The target was the Streptococcus antirestriction protein ArdA.

Target sequence: MDVSAIVRDIKTGRATLVCFPVEMSELKLALGLREEDDLEYIIADSDCQLLKEHDSIEMINQFVELVENVDSELVKAVHQVIGYTASDFVDYDFNFGDCCLLSDVTTRRELGEYYFDELGVQGVGKEALEMYFDHEAYGRDIDLESQGGFSDYGYVEISG

Starting minibinder: MTEEEEKRQIILEGSTAKIPLALVKLIKEYGKEEAKKRIAKLFGAFYAEHVAEMREAGLEPNGKEEFAVFFPAVVDYFVENYEKIVFPRRNR

A model of the two together, with the target as the first chain:
């Protein structure tokens, strides 16, 4: 997942687009500062809604590293389900390897159907059992008891 | 450089960040060609913000005609160099 933002020097009002990760020296140069100058800054805007105005570039660099090989839909889906911002993911050292996005699973009934198939029921009675099984109730119980949840991108499995 | 010229430069530099960030969002969603079409429709909104920023700083903008040259130049430059600007470490 890639992150870009507008970083603004509070003292001068100068702003630049930053594509993370970025070194402080690169940021100072882009803002017309010498290396010895102090920089007080904010995140004025971003393409990533998980950033906050007072997030440090060091934390954002860590976040980008954390999500470097993670699909943006998975990151957004987990954010919707557990409410973590970029700083939360970094602070807790969150492991996206413990997550799975089921993009085709968008309802409790579909969740129940997915986990019914995971039971691995075999044999002559499988089709009859599947027909009479209450997939919606099963999916509801999984949804209510799991750490995961539904997002705009499908169901997120979160395992610990 | 005068104080007025410095203020104008700072405001203009802000536009060179805001326009590209909007393009990043549009390119991610629609691709480069559709993003160019969509951002062209936003010229009026970007110009209005530019005027407001100039006036808040106690300045008058140089005019809509100058911004009408500046805006597509920024768009074309950013779209042409998108991969180098956004993914400098991945495209090496």
């Amino acid at each position: 997942m890639d992150v870009s933002a507008i970083v603004r020097d509070i003292k001068t009002g100068r702003a630049t687009l930053v594509c993370f990760p970025v070194e402080m020296s690169e940021l100072k140069l882009a803002l017309g500062l010498r290396e010895e100058d102090d920089l007080e800054y904010i995140i004025a805007d971003s393409d990533c809604q998980l950033l906050k105005e007072h997030d440090s570039i060091e934390m954002i660099n860590q976040f980008v590293e954390l999500v470097e090989n993670v699909d943006s839909e998975l990151v957004k889906a987990v954010h919707q389900v557990i409410g973590y911002t970029a700083s939360d993911f970094v602070d807790y050292d969150f492991n996206f390897g413990d997550c799975c996005l089921l993009s085709d699973v968008t309802t409790r009934r579909e969740l129940g159907e997915y986990y019914f198939d995971e039971l691995g029921v075999q044999g002559v009675g499988k089709e009859a059992l599947e027909m009479y099984f209450d997939h919606e109730a099963y999916g509801r119980d999984i949804d209510l008891e799991s750490q995961g949840g539904f997002s705009d991108y499908g169901y997120v499995e979160i395992s610990g | 450089m005068t104080e007025e010229e410095e203020k104008r430069q700072i405001i203009l530099e802000g536009s060179t960040a805001k326009i590209p960030l909007a393009l990043v969002k549009l390119i991610k969603e629609y691709g480069k060609e559709e993003a160019k079409k969509r951002i062209a429709k936003l010229f009026g909104a970007f110009y209005a913000e530019h005027v407001a920023e100039m006036r808040e700083a106690g300045l008058e903008p140089n005019g809509k005609e100058e911004f009408a040259v500046f805006f597509p130049a920024v768009v074309d430059y950013f779209v042409e160099n998108y991969e180098k600007i956004v993914f400098p470490r991945r495209n090496r």

All structures and binding outcomes described here were computed, not measured.

Glu13Ile/Lys28Arg ranked far lower than the starting design. In the binder's first helix, Glu13 had formed a salt bridge with target Arg14, while Lys28 had paired with target Asp47 and hydrogen-bonded to the backbone of target Asp2. The mutant could not be placed reliably on the target. Isoleucine removes a charge and arginine reshapes one, but their effects could not be separated.

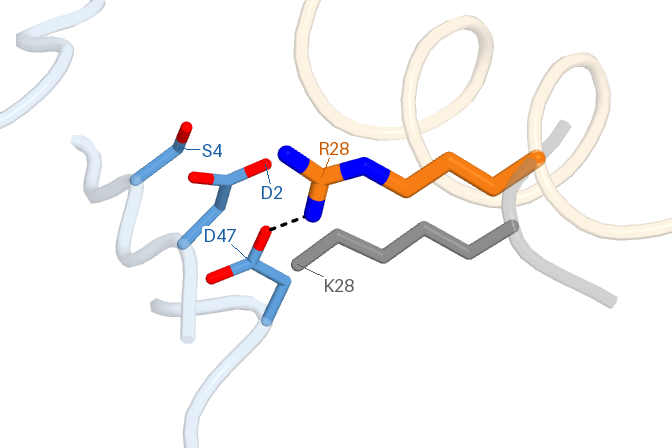
Lys28Arg with target Asp2, Ser4 and Asp47, showing the old side chain in gray, the new one in orange and target residues in blue. Dashes in these pictures mark polar contacts in a single prediction; the text goes by what most predictions agree on, which may be fewer bonds.

Ile85Phe sharply decreased predicted affinity. Both side chains at this position in the binder's third helix only grazed target Cys19. Elsewhere, binder Val24 lost its contact with target Asp47, binder Lys25 its salt bridge with target Asp45, and binder Lys28 its hydrogen bond to target Asp2. The larger ring may have disturbed the seating of the first helix.

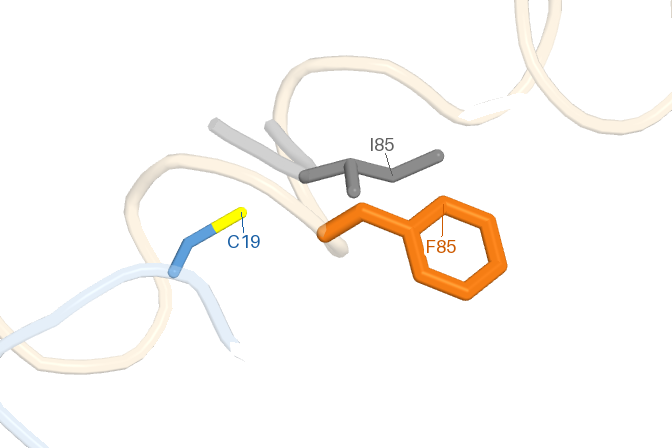
Ile85Phe beside target Cys19.

Ile85Ser was predicted to impair binding severely. Serine kept the marginal contact with target Cys19, but the binder shifted, separating its Ala17 from target Leu17 and its Val24 from target Asp47. Since both a larger and a smaller residue fared badly, isoleucine's shape may have helped position the binder.

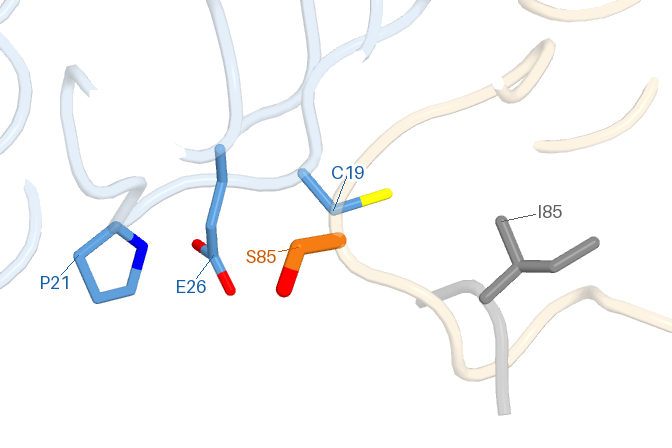
Ile85Ser with target Cys19, Pro21 and Glu26, the old binder overlaid on the new pose.

The predicted effect of Lys28His/Ile85Phe was strongly negative. No dependable binding arrangement emerged. Histidine, shorter and mostly uncharged, would probably replace lysine poorly opposite target Asp47, but Ile85Phe had been very damaging alone, so histidine's share remained unknown.

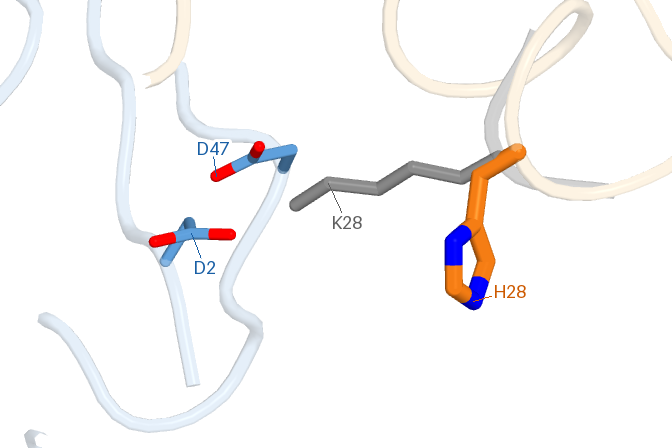
Lys28His with target Asp2 and Asp47, the mutant overlaid on the earlier design's pose.

With Glu13Phe, predicted affinity decreased steeply. The ring lay against target Arg14, replacing the salt bridge, and binder Ala17 lost contact with target Leu17. A new salt bridge between binder Arg89 and target Glu26 did not compensate. This suggested that target Arg14 was better served by an opposite charge than by an aromatic surface.

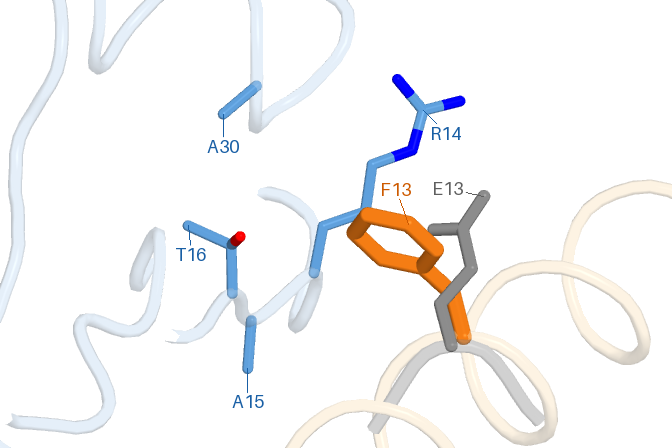
Glu13Phe near target Arg14, Ala15 and Thr16.

Lys18His/Leu21Phe ranked much lower than the starting design. Binder Lys18 had rested on target Ile6, near the like charge of target Arg8. Binder Leu21 had nestled among target Ser4, Ile6, Leu17, Asp45, Ser46 and Asp47, a patch formed mostly by strands. The mutant's placement was uncertain. A rigid ring may have been too bulky for that patch, although histidine could also have contributed.

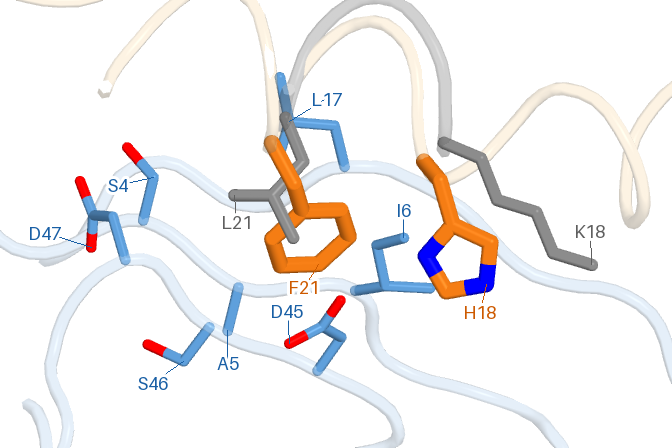
Lys18His/Leu21Phe overlaid on the earlier design's pose, with target Ser4, Ile6, Leu17 and Asp45 to Asp47.

Lys25Tyr had a large negative predicted effect. Lysine, in the binder's first helix, had made a salt bridge with target Asp45 and leaned on target Asp47. With tyrosine, no convincing complex was found. A bulky neutral ring probably suited this acidic stretch less well than a flexible, positive chain.

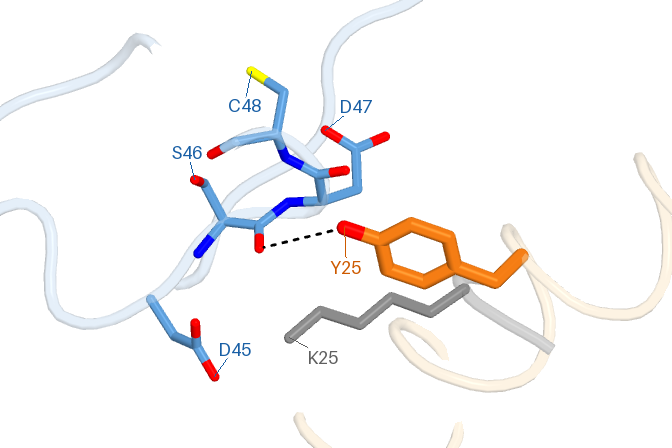
Lys25Tyr with target Asp45, Ser46, Asp47 and Cys48.

Asp76Asn ranked higher than the starting design and was carried forward as the best design so far. Neither residue at this position in the binder's third helix touched the target consistently, so direct contacts did not explain the gain. Removing a negative charge might have eased the approach to an acidic target.

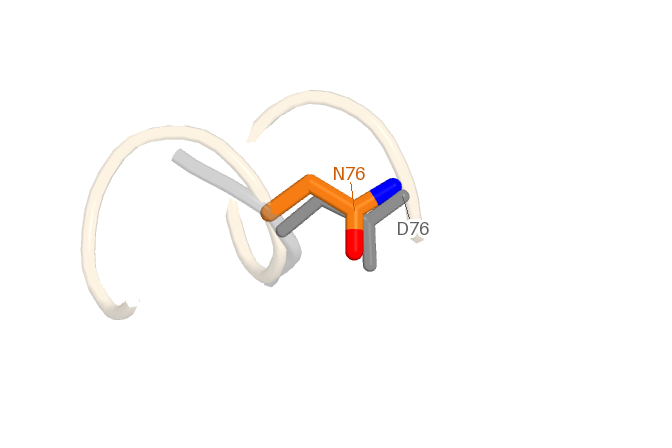
Asp76Asn, with no target residue close enough to be drawn.

Phe87His left predicted affinity about the same as that of the best design so far and was not kept. Binder Phe87 had lain against target Asp2, and histidine hydrogen-bonded to that loop residue instead. The polar contact brought no evident advantage, perhaps because water competes for such bonds.

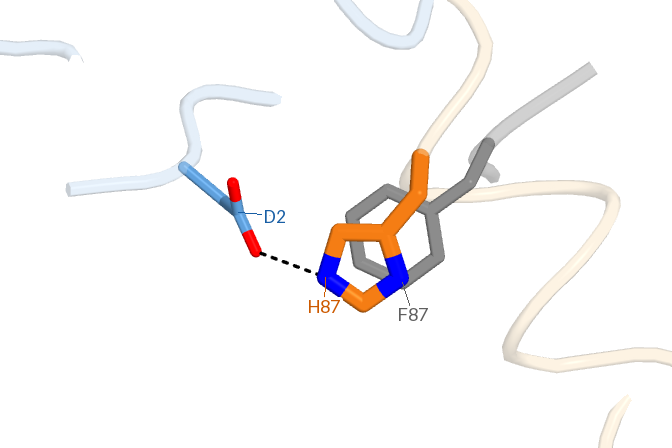
Phe87His beside target Asp2.

Ile10Tyr/Ala17Met was predicted to impair binding greatly. Along the binder's first helix, Ile10 had covered target Gly13 and Arg14, and Ala17 had fitted against target Ile6, Thr16 and Leu17. The mutant had no well-defined position on the target. Either larger side chain could have held the helix away from the target's strands.

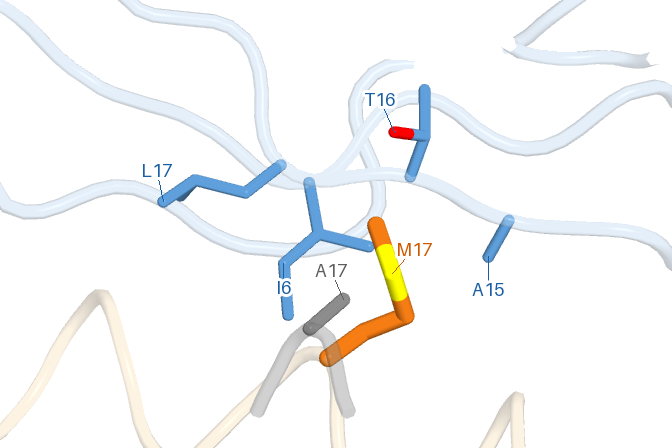
Ala17Met overlaid on the earlier design's pose, with target Ile6, Ala15, Thr16 and Leu17.

The predicted effect of Arg89Ser was roughly neutral, and arginine was retained. In the best design so far, binder Arg89 had hydrogen-bonded to the backbone of target Pro21 and formed a salt bridge with target Glu26. Serine made no lasting contact, suggesting that these interactions near the binder's C-terminus added little overall.

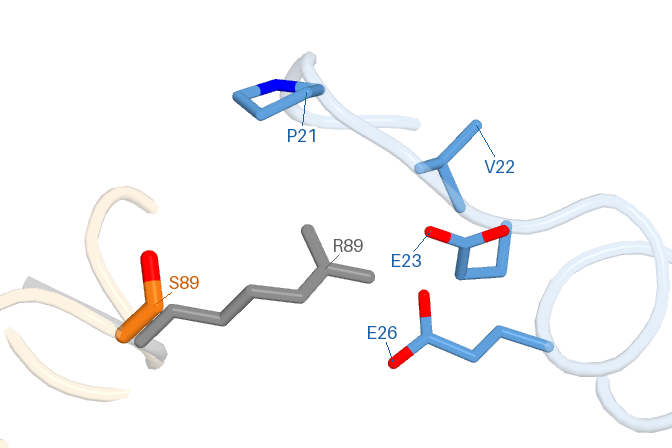
Arg89Ser with target Pro21, Val22, Glu23 and Glu26.

Thr16Ile/Arg89Trp ranked far lower than the best design so far. Binder position 16 had no persistent target contact before or after. Tryptophan exchanged arginine's polar interactions for packing against target Phe20 and Pro21, while binder Ala17 parted from target Leu17. Because losing arginine had been tolerated, the cost more likely came from tryptophan's bulk, the new isoleucine, or both.

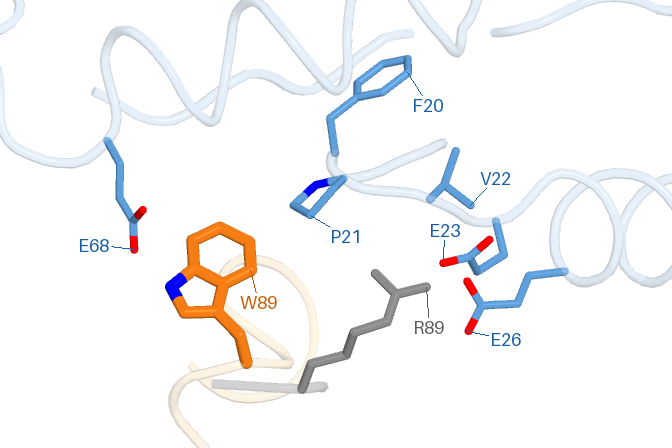
Arg89Trp near target Phe20, Pro21, Glu26 and Glu68.

Glu13Asn greatly decreased predicted affinity. Asparagine hydrogen-bonded to the backbone of target Ala15, but the salt bridge with target Arg14 was gone, as was the contact between binder Ala17 and target Leu17. A neutral polar residue thus fared badly, as the hydrophobic ones had, pointing to a need for glutamate's charge and perhaps its reach.

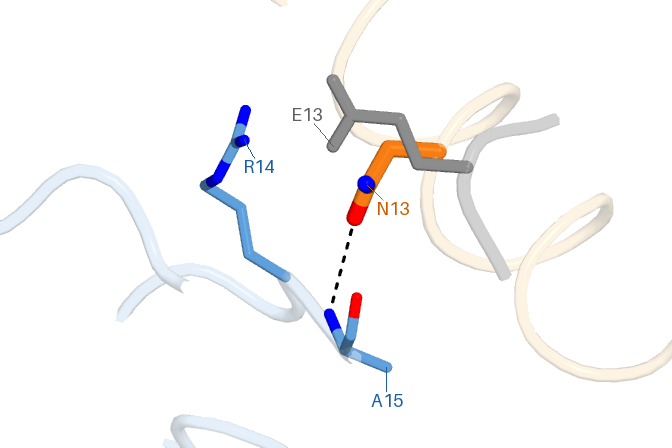
Glu13Asn beside target Arg14 and Ala15.

For Lys18Tyr/Lys28Leu, the predicted effect was strongly negative. The complex could not be modelled with confidence. Leucine cannot reproduce lysine's salt bridge with target Asp47 or its hydrogen bond to target Asp2. Tyrosine removed a like charge near target Arg8 but added bulk beside target Ile6. Either substitution could have been responsible.

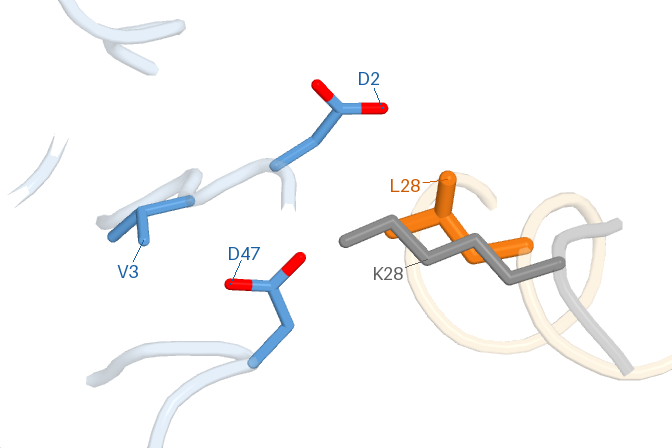
Lys28Leu overlaid on the earlier design's pose, with target Asp2, Val3 and Asp47.

Pro20Asn/Pro88Lys increased predicted affinity, and both substitutions joined Asp76Asn in the best design so far. In the binder's first helix, Pro20 had only brushed target Leu17, whereas asparagine settled against it, and binder Ala17 gave up its own contact there. In the third helix, Pro88 had lacked a stable partner, whereas lysine hydrogen-bonded to the backbone of target Cys19. Proline constrains the backbone and has no amide hydrogen to donate, so its removal may also have let the helices fit better. Neither substitution was tested alone.

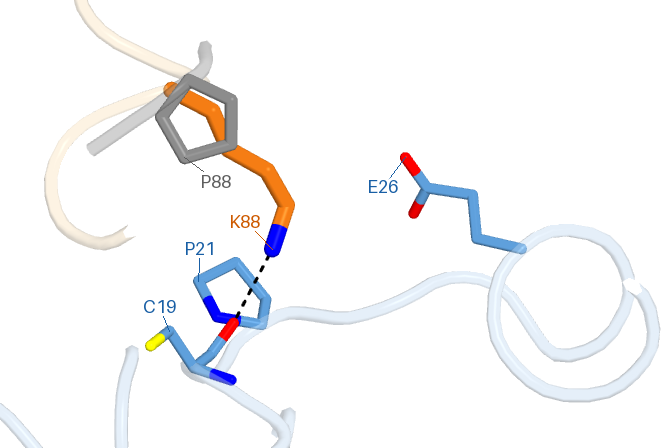
Pro88Lys with target Cys19, Pro21 and Glu26.

Ala17Gly/Arg89Asn ranked lower than the best design so far and was dropped. Binder Ala17 had sat against target Ile6 and Thr16, but glycine scarcely reached Ile6. Binder Arg89 had by now paired with target Glu68; asparagine instead rested on target Pro21 and hydrogen-bonded to its backbone and to target Glu26. Binder Arg90 gained a salt bridge with target Asp2 and contact with target Pro21. However, binder Lys18, Asn20 and Lys88 lost their respective contacts with target Ile6, Leu17 and Cys19. Glycine may have loosened the first helix, though its effect was not isolated.

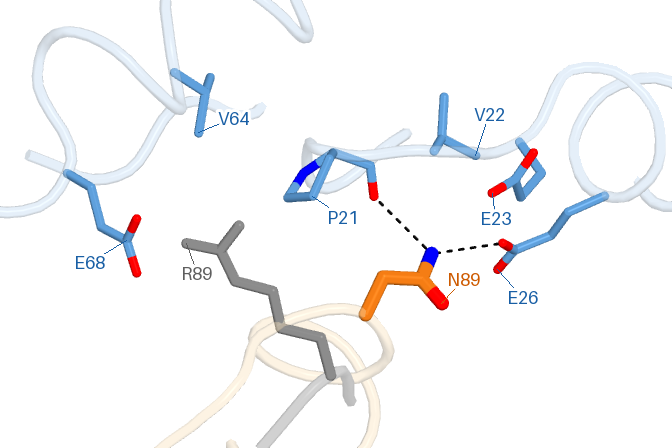
Arg89Asn near target Pro21, Glu26 and Glu68.

The best design overall was Pro20Asn/Asp76Asn/Pro88Lys, which ranked far higher than the starting design.

Final sequence: MTEEEEKRQIILEGSTAKINLALVKLIKEYGKEEAKKRIAKLFGAFYAEHVAEMREAGLEPNGKEEFAVFFPAVVNYFVENYEKIVFKRRNR

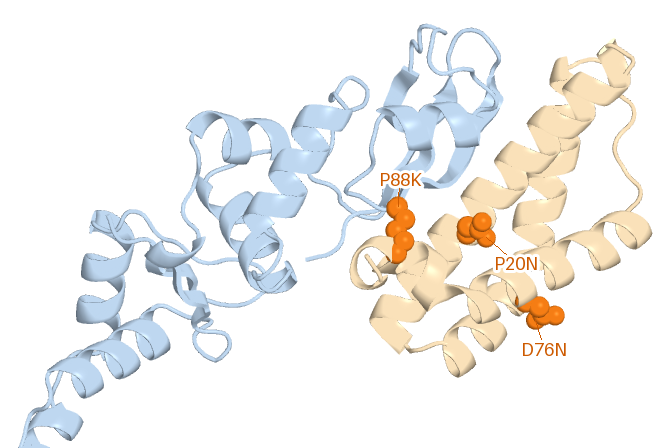
The final complex, with the target in pale blue, the binder in pale orange and side chains that differ from the start as orange spheres.

The predictions favored a binder that laid its first helix across the target's strands. Binder Leu21 and a small Ala17 met the patch around target Ile6, supported by binder Lys18, while binder Ile10 covered target Gly13 and Arg14. Complementary charges flanked this center: glutamate at binder position 13 for target Arg14, and lysines at 25 and 28 for the acidic region around target Asp47. Binder Asn20 and Phe78 lay against target Leu17, and target Cys19 took a hydrophobic contact from binder Val86 and a backbone hydrogen bond from binder Lys88.

Within the binder, the predictions also favored neutral asparagine at 76, isoleucine at 85 and the joint replacement of the prolines at 20 and 88, while tolerating histidine at 87 or serine at 89. They argued against removing the charge at 13 or 25 and against resizing residue 85. Less certainly, because the substitutions came in pairs, they also disfavored replacing Lys28, putting glycine at 17, or adding bulk at 10, 17, 18, 21 or 89.